# Shaping a minibinder against the repressor ArsD

The target is the arsenical resistance operon repressor ArsD, from the Terrabacteria group: MKKMIIYEPAMCCSTGLCGVGVDPELLRISTVLASLKKNGIEVERYNLTNAPHEFIKNVEVNQLISKGVDVLPVIVLDGKVVITKRYPTNDEFISMLNVPRSYLGEKPQPAAKDKVTPKNSGGYGCSGGKCC

The starting binder has 79 residues: NRRRRIRRIIRDIMREMRRFMRRLFRRNGARREERSFDRFVDNLEELIDDDPSDETLLRIFNLFLIIFEAFIKKVFKHQ

A model of the two together, with the target as the first chain:
Amino acid sequence: MKKMIIYEPAMCCSTGLCGVGVDPELLRISTVLASLKKNGIEVERYNLTNAPHEFIKNVEVNQLISKGVDVLPVIVLDGKVVITKRYPTNDEFISMLNVPRSYLGEKPQPAAKDKVTPKNSGGYGCSGGKCC
Amino acid sequence: NRRRRIRRIIRDIMREMRRFMRRLFRRNGARREERSFDRFVDNLEELIDDDPSDETLLRIFNLFLIIFEAFIKKVFKHQ
């Protein structure tokens, strides 16, 4: 089974704004990773703030960030760096992980989870009280 | 010995830079950044406590400097 690890920059979000509107790219990644997890595919995420040990332990990643943190995010697949400075596209997730497109939730698979109460199956925007 | 001296010097430098960053965050109301930076430094201090080789110690310090610069840029310039 292929193992993907995403090394991410420090800070709450790539824009530096936490708790206010989400960077669309980070929303896409969070959605894809959640859908992958529901389908039994777990992608590790290491954040510089919470897991600097992992950034020292991986020599290749450590050498890359020595050039500056704007090399992040860095994606490692089976121990090899495959992407720098950006997250994978949905097509790249499919090809690199050898998973069907349905695993990504690219089409709204509304509430494929067994529970969507108290929101409708599309619980977008208003979940967690963020829209108001 | 020499390794202990180098480690102490690095800890002293990191401590002074941490104090500077705390003042900067507080002056600018950057509480989230302060908490994130403090957690990062705490995690690096744990790695230093594990008695790393000179090479690993320098990697730890280099990582600290890289993140130090990134946080300063975040506080003063947001792009």

The site combines a helical stretch of the target, including P52, H53, I56, I65, S66 and V69, with loop residues such as A10, L48 and T49. The binder faces it with its second and third helices. Every structure and outcome here is computed, and none is measured.

Each design modifies the running best, initially the starting binder, and its changes are dropped unless it takes over that role. Residues are the binder's unless marked as the target's.

## Design 1: L44Q + I60V

Problem: L44 rests on target P52, and I60 on target I56. Is the binder predicted to attach better after L44Q + I60V?

Solution: No, far less well, and it has no reliable placement. A polar amide and a shorter side chain may both weaken nonpolar packing, but their effects cannot be separated.

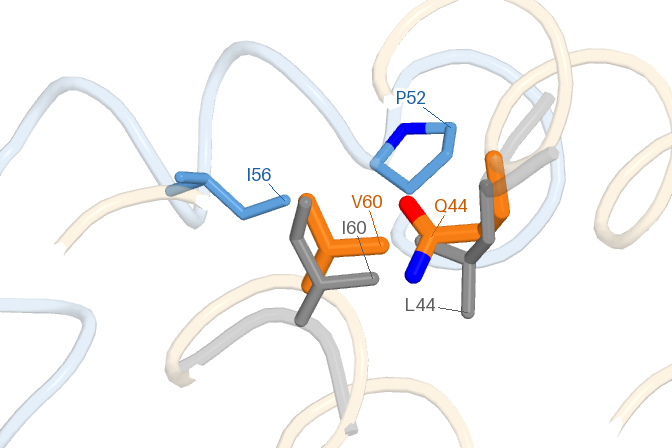
L44Q + I60V beside target P52 and I56, with old side chains gray, new ones orange and target residues blue. In every panel, a dashed line is a polar contact in that particular model; the text counts only contacts that most of the models share.

## Design 2: R59Y + A70L

Problem: R59 touches target V59, and A70 meets target V69. Determine whether predicted binding rises after R59Y + A70L.

Solution: No, it falls sharply, leaving the binder's position uncertain. Tyrosine removes a flexible, charged side chain, while leucine may crowd a spot that fits alanine. Either could be responsible.

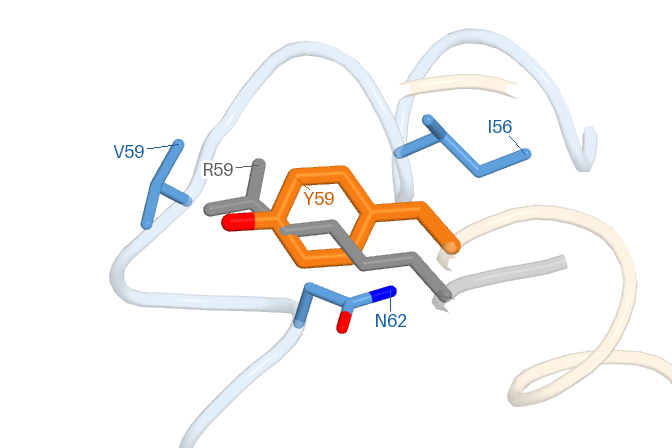
R59Y with target I56, V59 and N62.

## Design 3: F40Y

Problem: F40 lies against target P52. State how F40Y alters the modelled interaction.

Solution: It is greatly diminished, and no dependable arrangement emerges. Tyrosine adds only a hydroxyl, so this spot probably lacks either the room or a hydrogen-bond partner for a polar group.

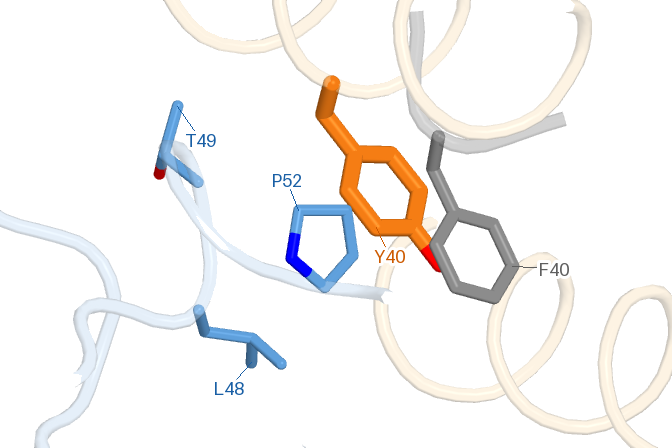
F40Y with target L48, T49 and P52.

## Design 4: K74Y

Problem: K74, on helix 3, has no lasting target contact. Is attachment expected to improve after K74Y?

Solution: No, it is about as before. The ring finds no stable partner either.

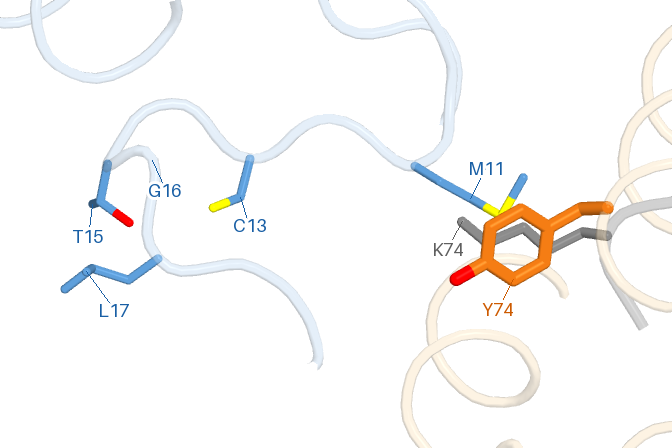
K74Y near target M11, C13, T15, G16 and L17.

## Design 5: L47Y

Problem: L47, on helix 2, leans on target H53. Determine whether computed binding rises after L47Y.

Solution: Yes, it rises, and this becomes the running best. Y47 keeps target H53 and also reaches target I56. The longer, flat side chain plausibly covers surface that leucine leaves open.

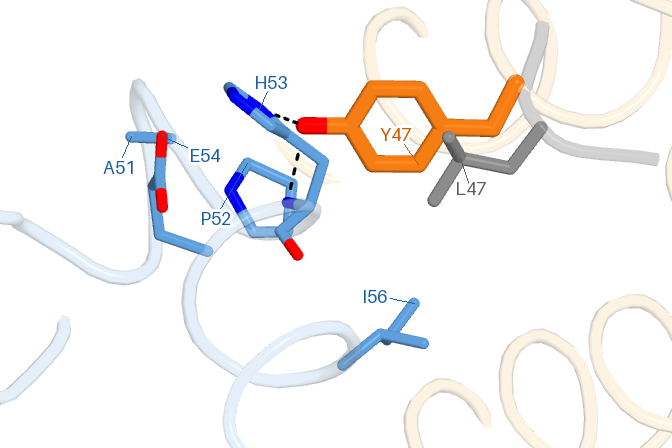
L47Y with target P52, H53 and I56.

## Design 6: L63Q

Problem: L63, on helix 3, nestles among target L48, I56 and I65. State how L63Q alters the predicted interaction.

Solution: It is diminished, and the binder cannot be placed with confidence. These hydrocarbon neighbors offer an amide no side-chain hydrogen bonds, so burying glutamine is probably costly.

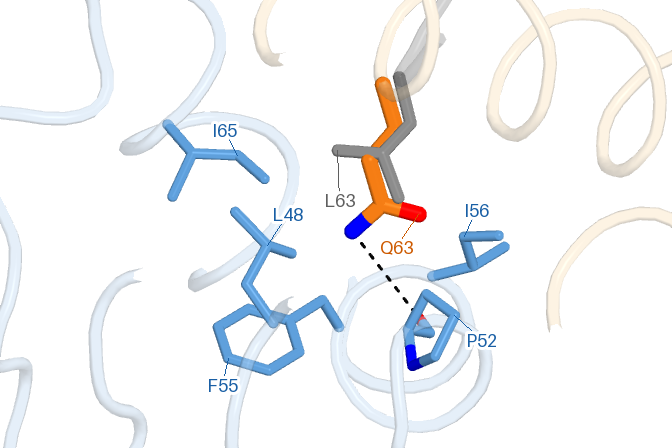
L63Q among target L48, P52, I56 and I65.

## Design 7: Y47A + I66T

Problem: Y47 covers target H53 and I56, while I66 touches target S66. Does the modelled binder attach better after Y47A + I66T?

Solution: No, it attaches less well. A47 only grazes the tyrosine's partners, and T66 shifts to target I65 and G68. R59 trades target I56 for target N62, binder N62 loses its hydrogen bond to target S66, and F71 leaves target A10. Losing the ring is a plausible cause, though threonine may contribute.

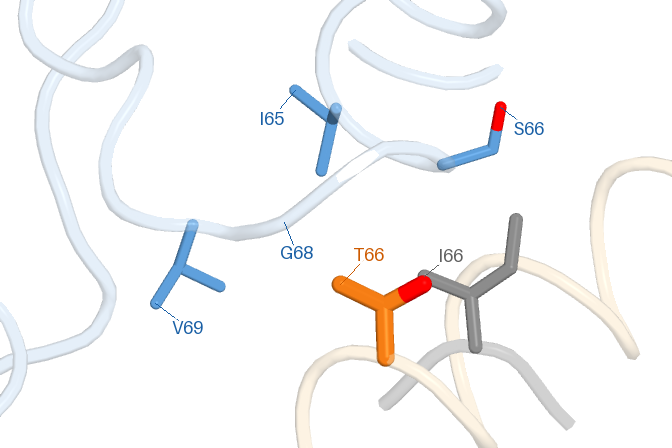
I66T with target I65, S66, G68 and V69.

## Design 8: S36I + I66V

Problem: S36 hydrogen-bonds to target T49, and I66 sits against target S66. Determine whether predicted binding rises after S36I + I66V.

Solution: Yes, it rises, and both changes join the running best. I36 replaces the hydrogen bond with packing on target T49, while V66 touches target S66 and G68. F40 gains target L48 and T49, although F71 loses target A10. The helices may seat more closely, but neither change can claim sole credit.

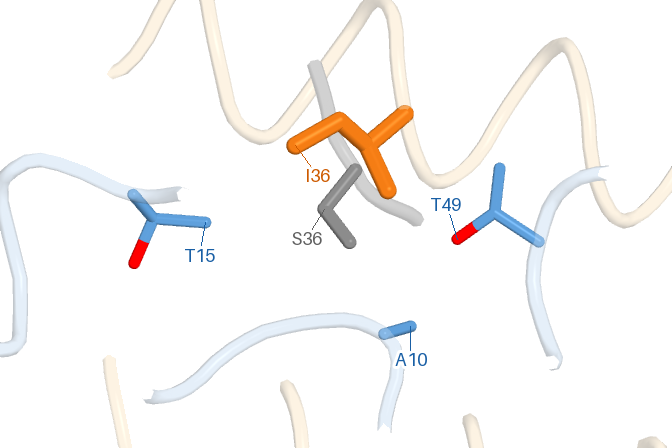
S36I with target A10, T15 and T49.

## Design 9: I67V

Problem: I67, on helix 3, presses against target L48. State how I67V alters the computed interaction.

Solution: It is enhanced, giving a new running best. V67 keeps target L48, and F71 regains target A10. Removing one carbon may let the helix settle while preserving a nonpolar contact.

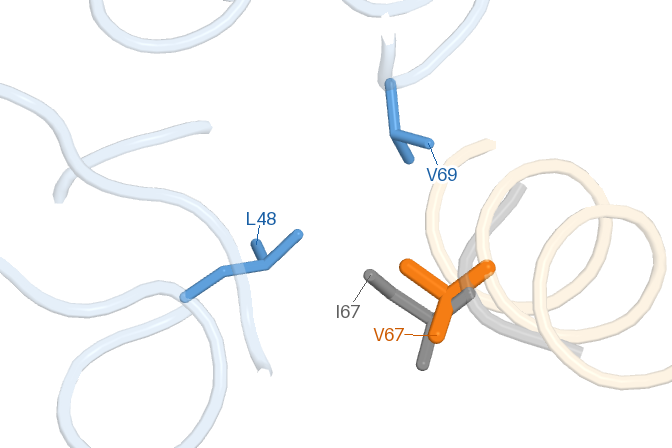
I67V with target L48 and V69.

## Design 10: N28H

Problem: N28, on helix 1, makes no persistent target contact. Is the binder predicted to attach better after N28H?

Solution: No, about as before. Histidine likewise sits too far away to engage.

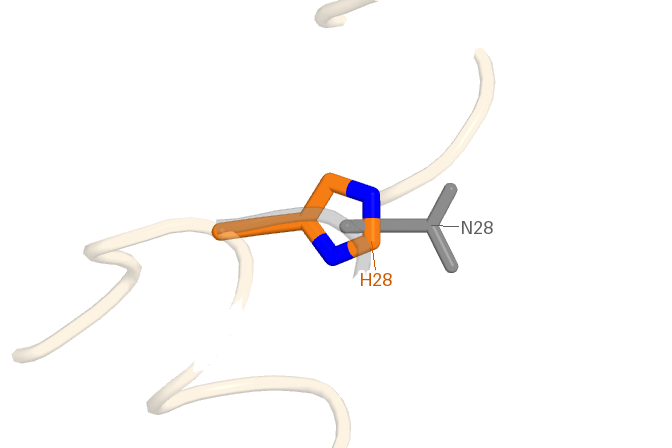
N28H, with no target residue close enough to draw.

## Design 11: F40E + L44V

Problem: F40 now spans target L48, T49 and P52, and L44 also touches that proline. Determine whether expected binding rises after F40E + L44V.

Solution: No, it falls steeply, with no trustworthy binding geometry. Charge at 40 is a likely culprit, given the result with tyrosine, but the shorter valine may hurt too.

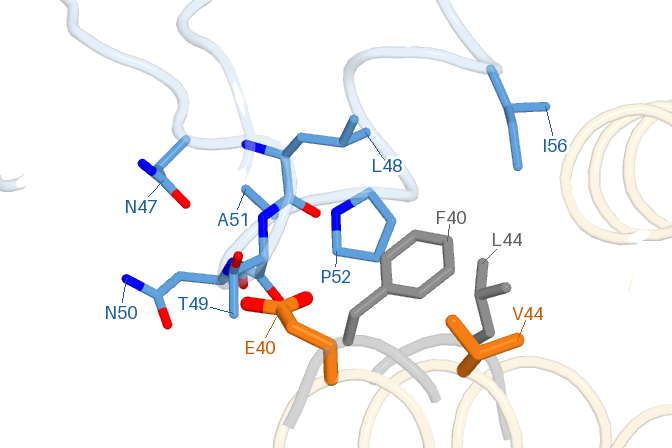
F40E + L44V laid onto the earlier design's pose, near target L48, T49, P52 and I56.

## Design 12: H78Q

Problem: H78, near the end of helix 3, has no regular target partner. State how H78Q alters the predicted interaction.

Solution: It is essentially unaltered. Glutamine also stays clear of the target.

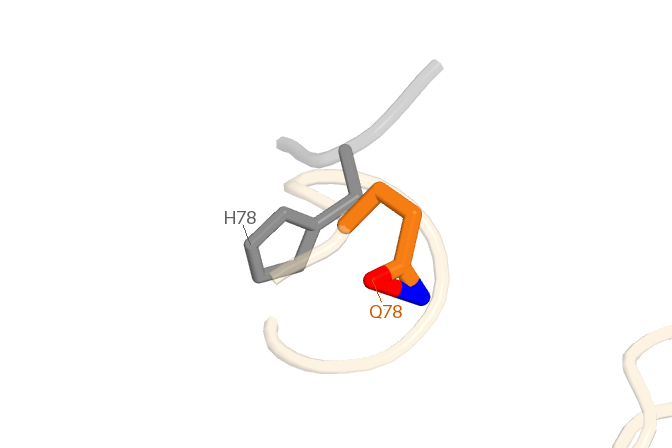
H78Q, with no target residue in drawing range.

## Design 13: D54M

Problem: D54, early in helix 3, holds no steady contact with the target. Is attachment modelled to improve after D54M?

Solution: No, it is much the same. Methionine's nonpolar side chain finds no target surface to cover.

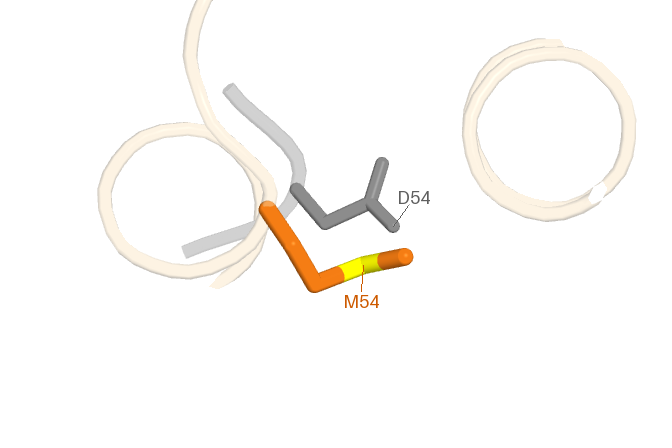
D54M, with no target residue near enough to show.

## Design 14: N1S

Problem: N1, in the opening loop, forms no lasting target contact. Determine whether computed binding rises after N1S.

Solution: No, it stays about flat. Serine remains outside the interface.

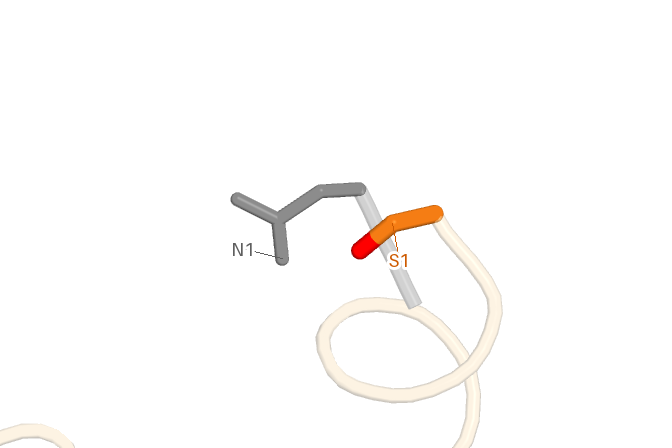
N1S, with no target residue close enough to appear.

## Design 15: K77A

Problem: K77, late in helix 3, has no consistent target partner. State how K77A alters the modelled interaction.

Solution: It hardly moves. Alanine gains no contact, and the lost charge appears dispensable.

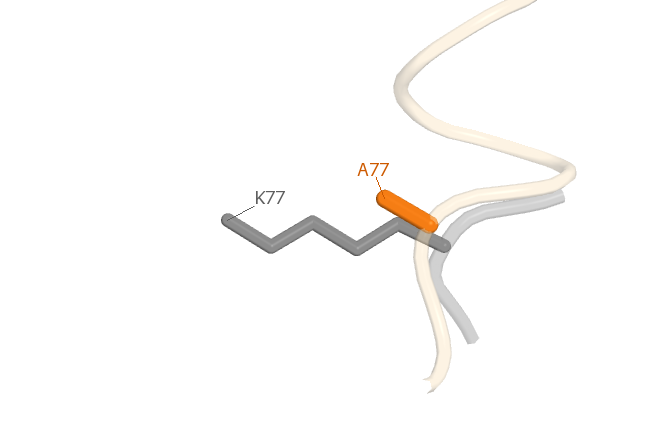
K77A, with no target residue near enough to draw.

## Design 16: I36A

Problem: I36 now touches target A10, M11 and T49. Is the binder expected to attach better after I36A?

Solution: No, about as before. A36 retains only target M11, and F40 loses target T49. The lost contacts would suggest a penalty, so they do not explain the result. Isoleucine's bulk seems optional, which cautions against crediting it for the gain in design 8.

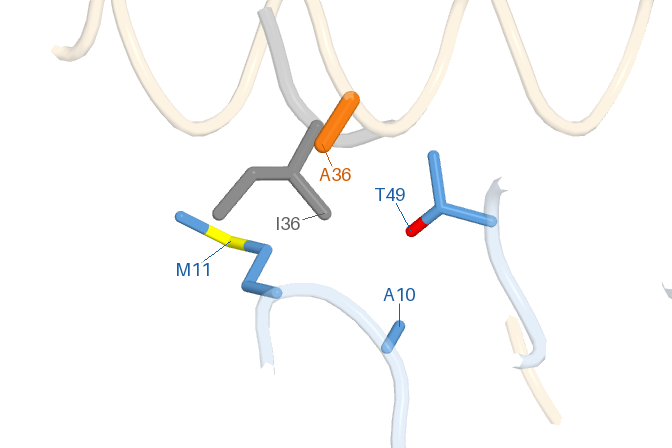
I36A with target A10, M11 and T49.

## Design 17: N43D + L63K

Problem: N43 hydrogen-bonds to the backbone of target T49 and touches target P52. L63 sits among target L48, P52, I56 and I65. Determine whether predicted binding rises after N43D + L63K.

Solution: No, it falls sharply, and the binder's placement is unresolved. Aspartate lacks asparagine's hydrogen-bond donor, while lysine brings charge into a nonpolar patch. The latter concern fits the L63Q result, but either change could matter.

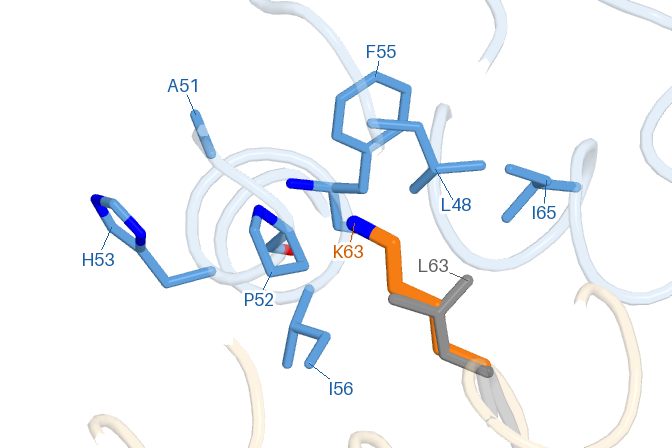
L63K laid onto the earlier design's pose, among target L48, P52, F55, I56 and I65.

## Design 18: E33F

Problem: E33, on helix 2, rests against target M11. State how E33F alters the computed interaction.

Solution: It is roughly unaltered. F33 only brushes target C132, and I36 loses target M11. Contacts at this edge apparently contribute little.

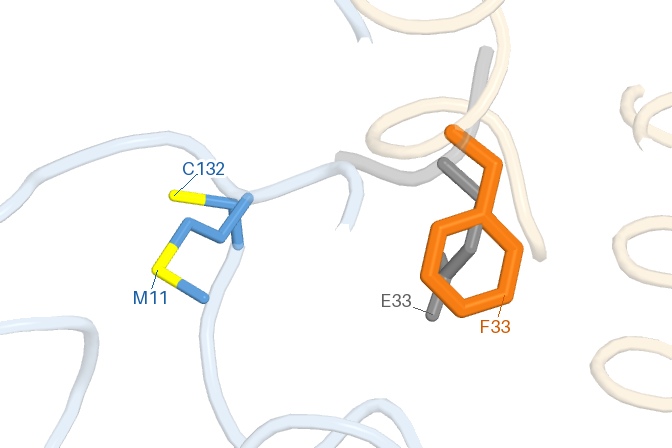
E33F with target M11 and C132.

## What this target wants

The overall best is design 9, carrying S36I + L47Y + I66V + I67V: NRRRRIRRIIRDIMREMRRFMRRLFRRNGARREERIFDRFVDNLEEYIDDDPSDETLLRIFNLFLVVFEAFIKKVFKHQ

Its predicted binding is far better than the starting binder's, and its interface is modelled with confidence.

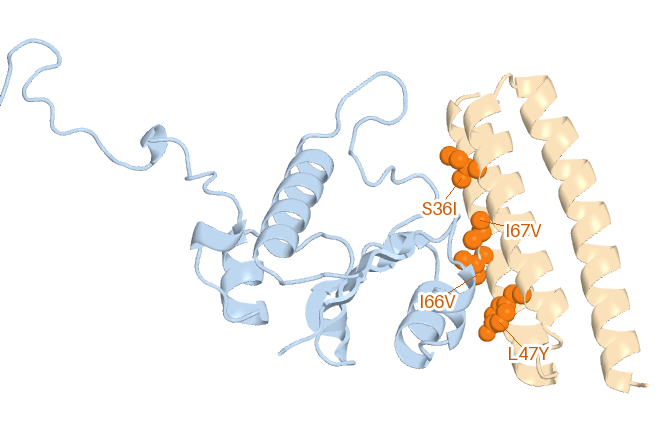
The final complex, with the target pale blue, the binder pale orange and side chains that differ from the start as orange spheres.

The predictions favor a closely fitted nonpolar center, with phenylalanine at 40 over target L48, T49 and P52, and leucine at 63 among target L48, P52, I56 and I65. Beside it, they favor tyrosine at 47, covering target H53 and I56, and the smaller valine at 67 against target L48.

Other preferences are less certain because they come from paired changes. The predictions support keeping N43 for its hydrogen bond to the backbone of target T49, L44 and I60 for nonpolar packing, R59 for its hydrogen bond to target N62, and compact V66 and A70. Position 36 accepts isoleucine or alanine.

Above all, the predictions argue against polar or charged groups at 40 and 63, even a single added hydroxyl at 40. They show little to gain from the changes tried at 1, 28, 33, 54, 74, 77 and 78, which lie at the edge of the interface or beyond it.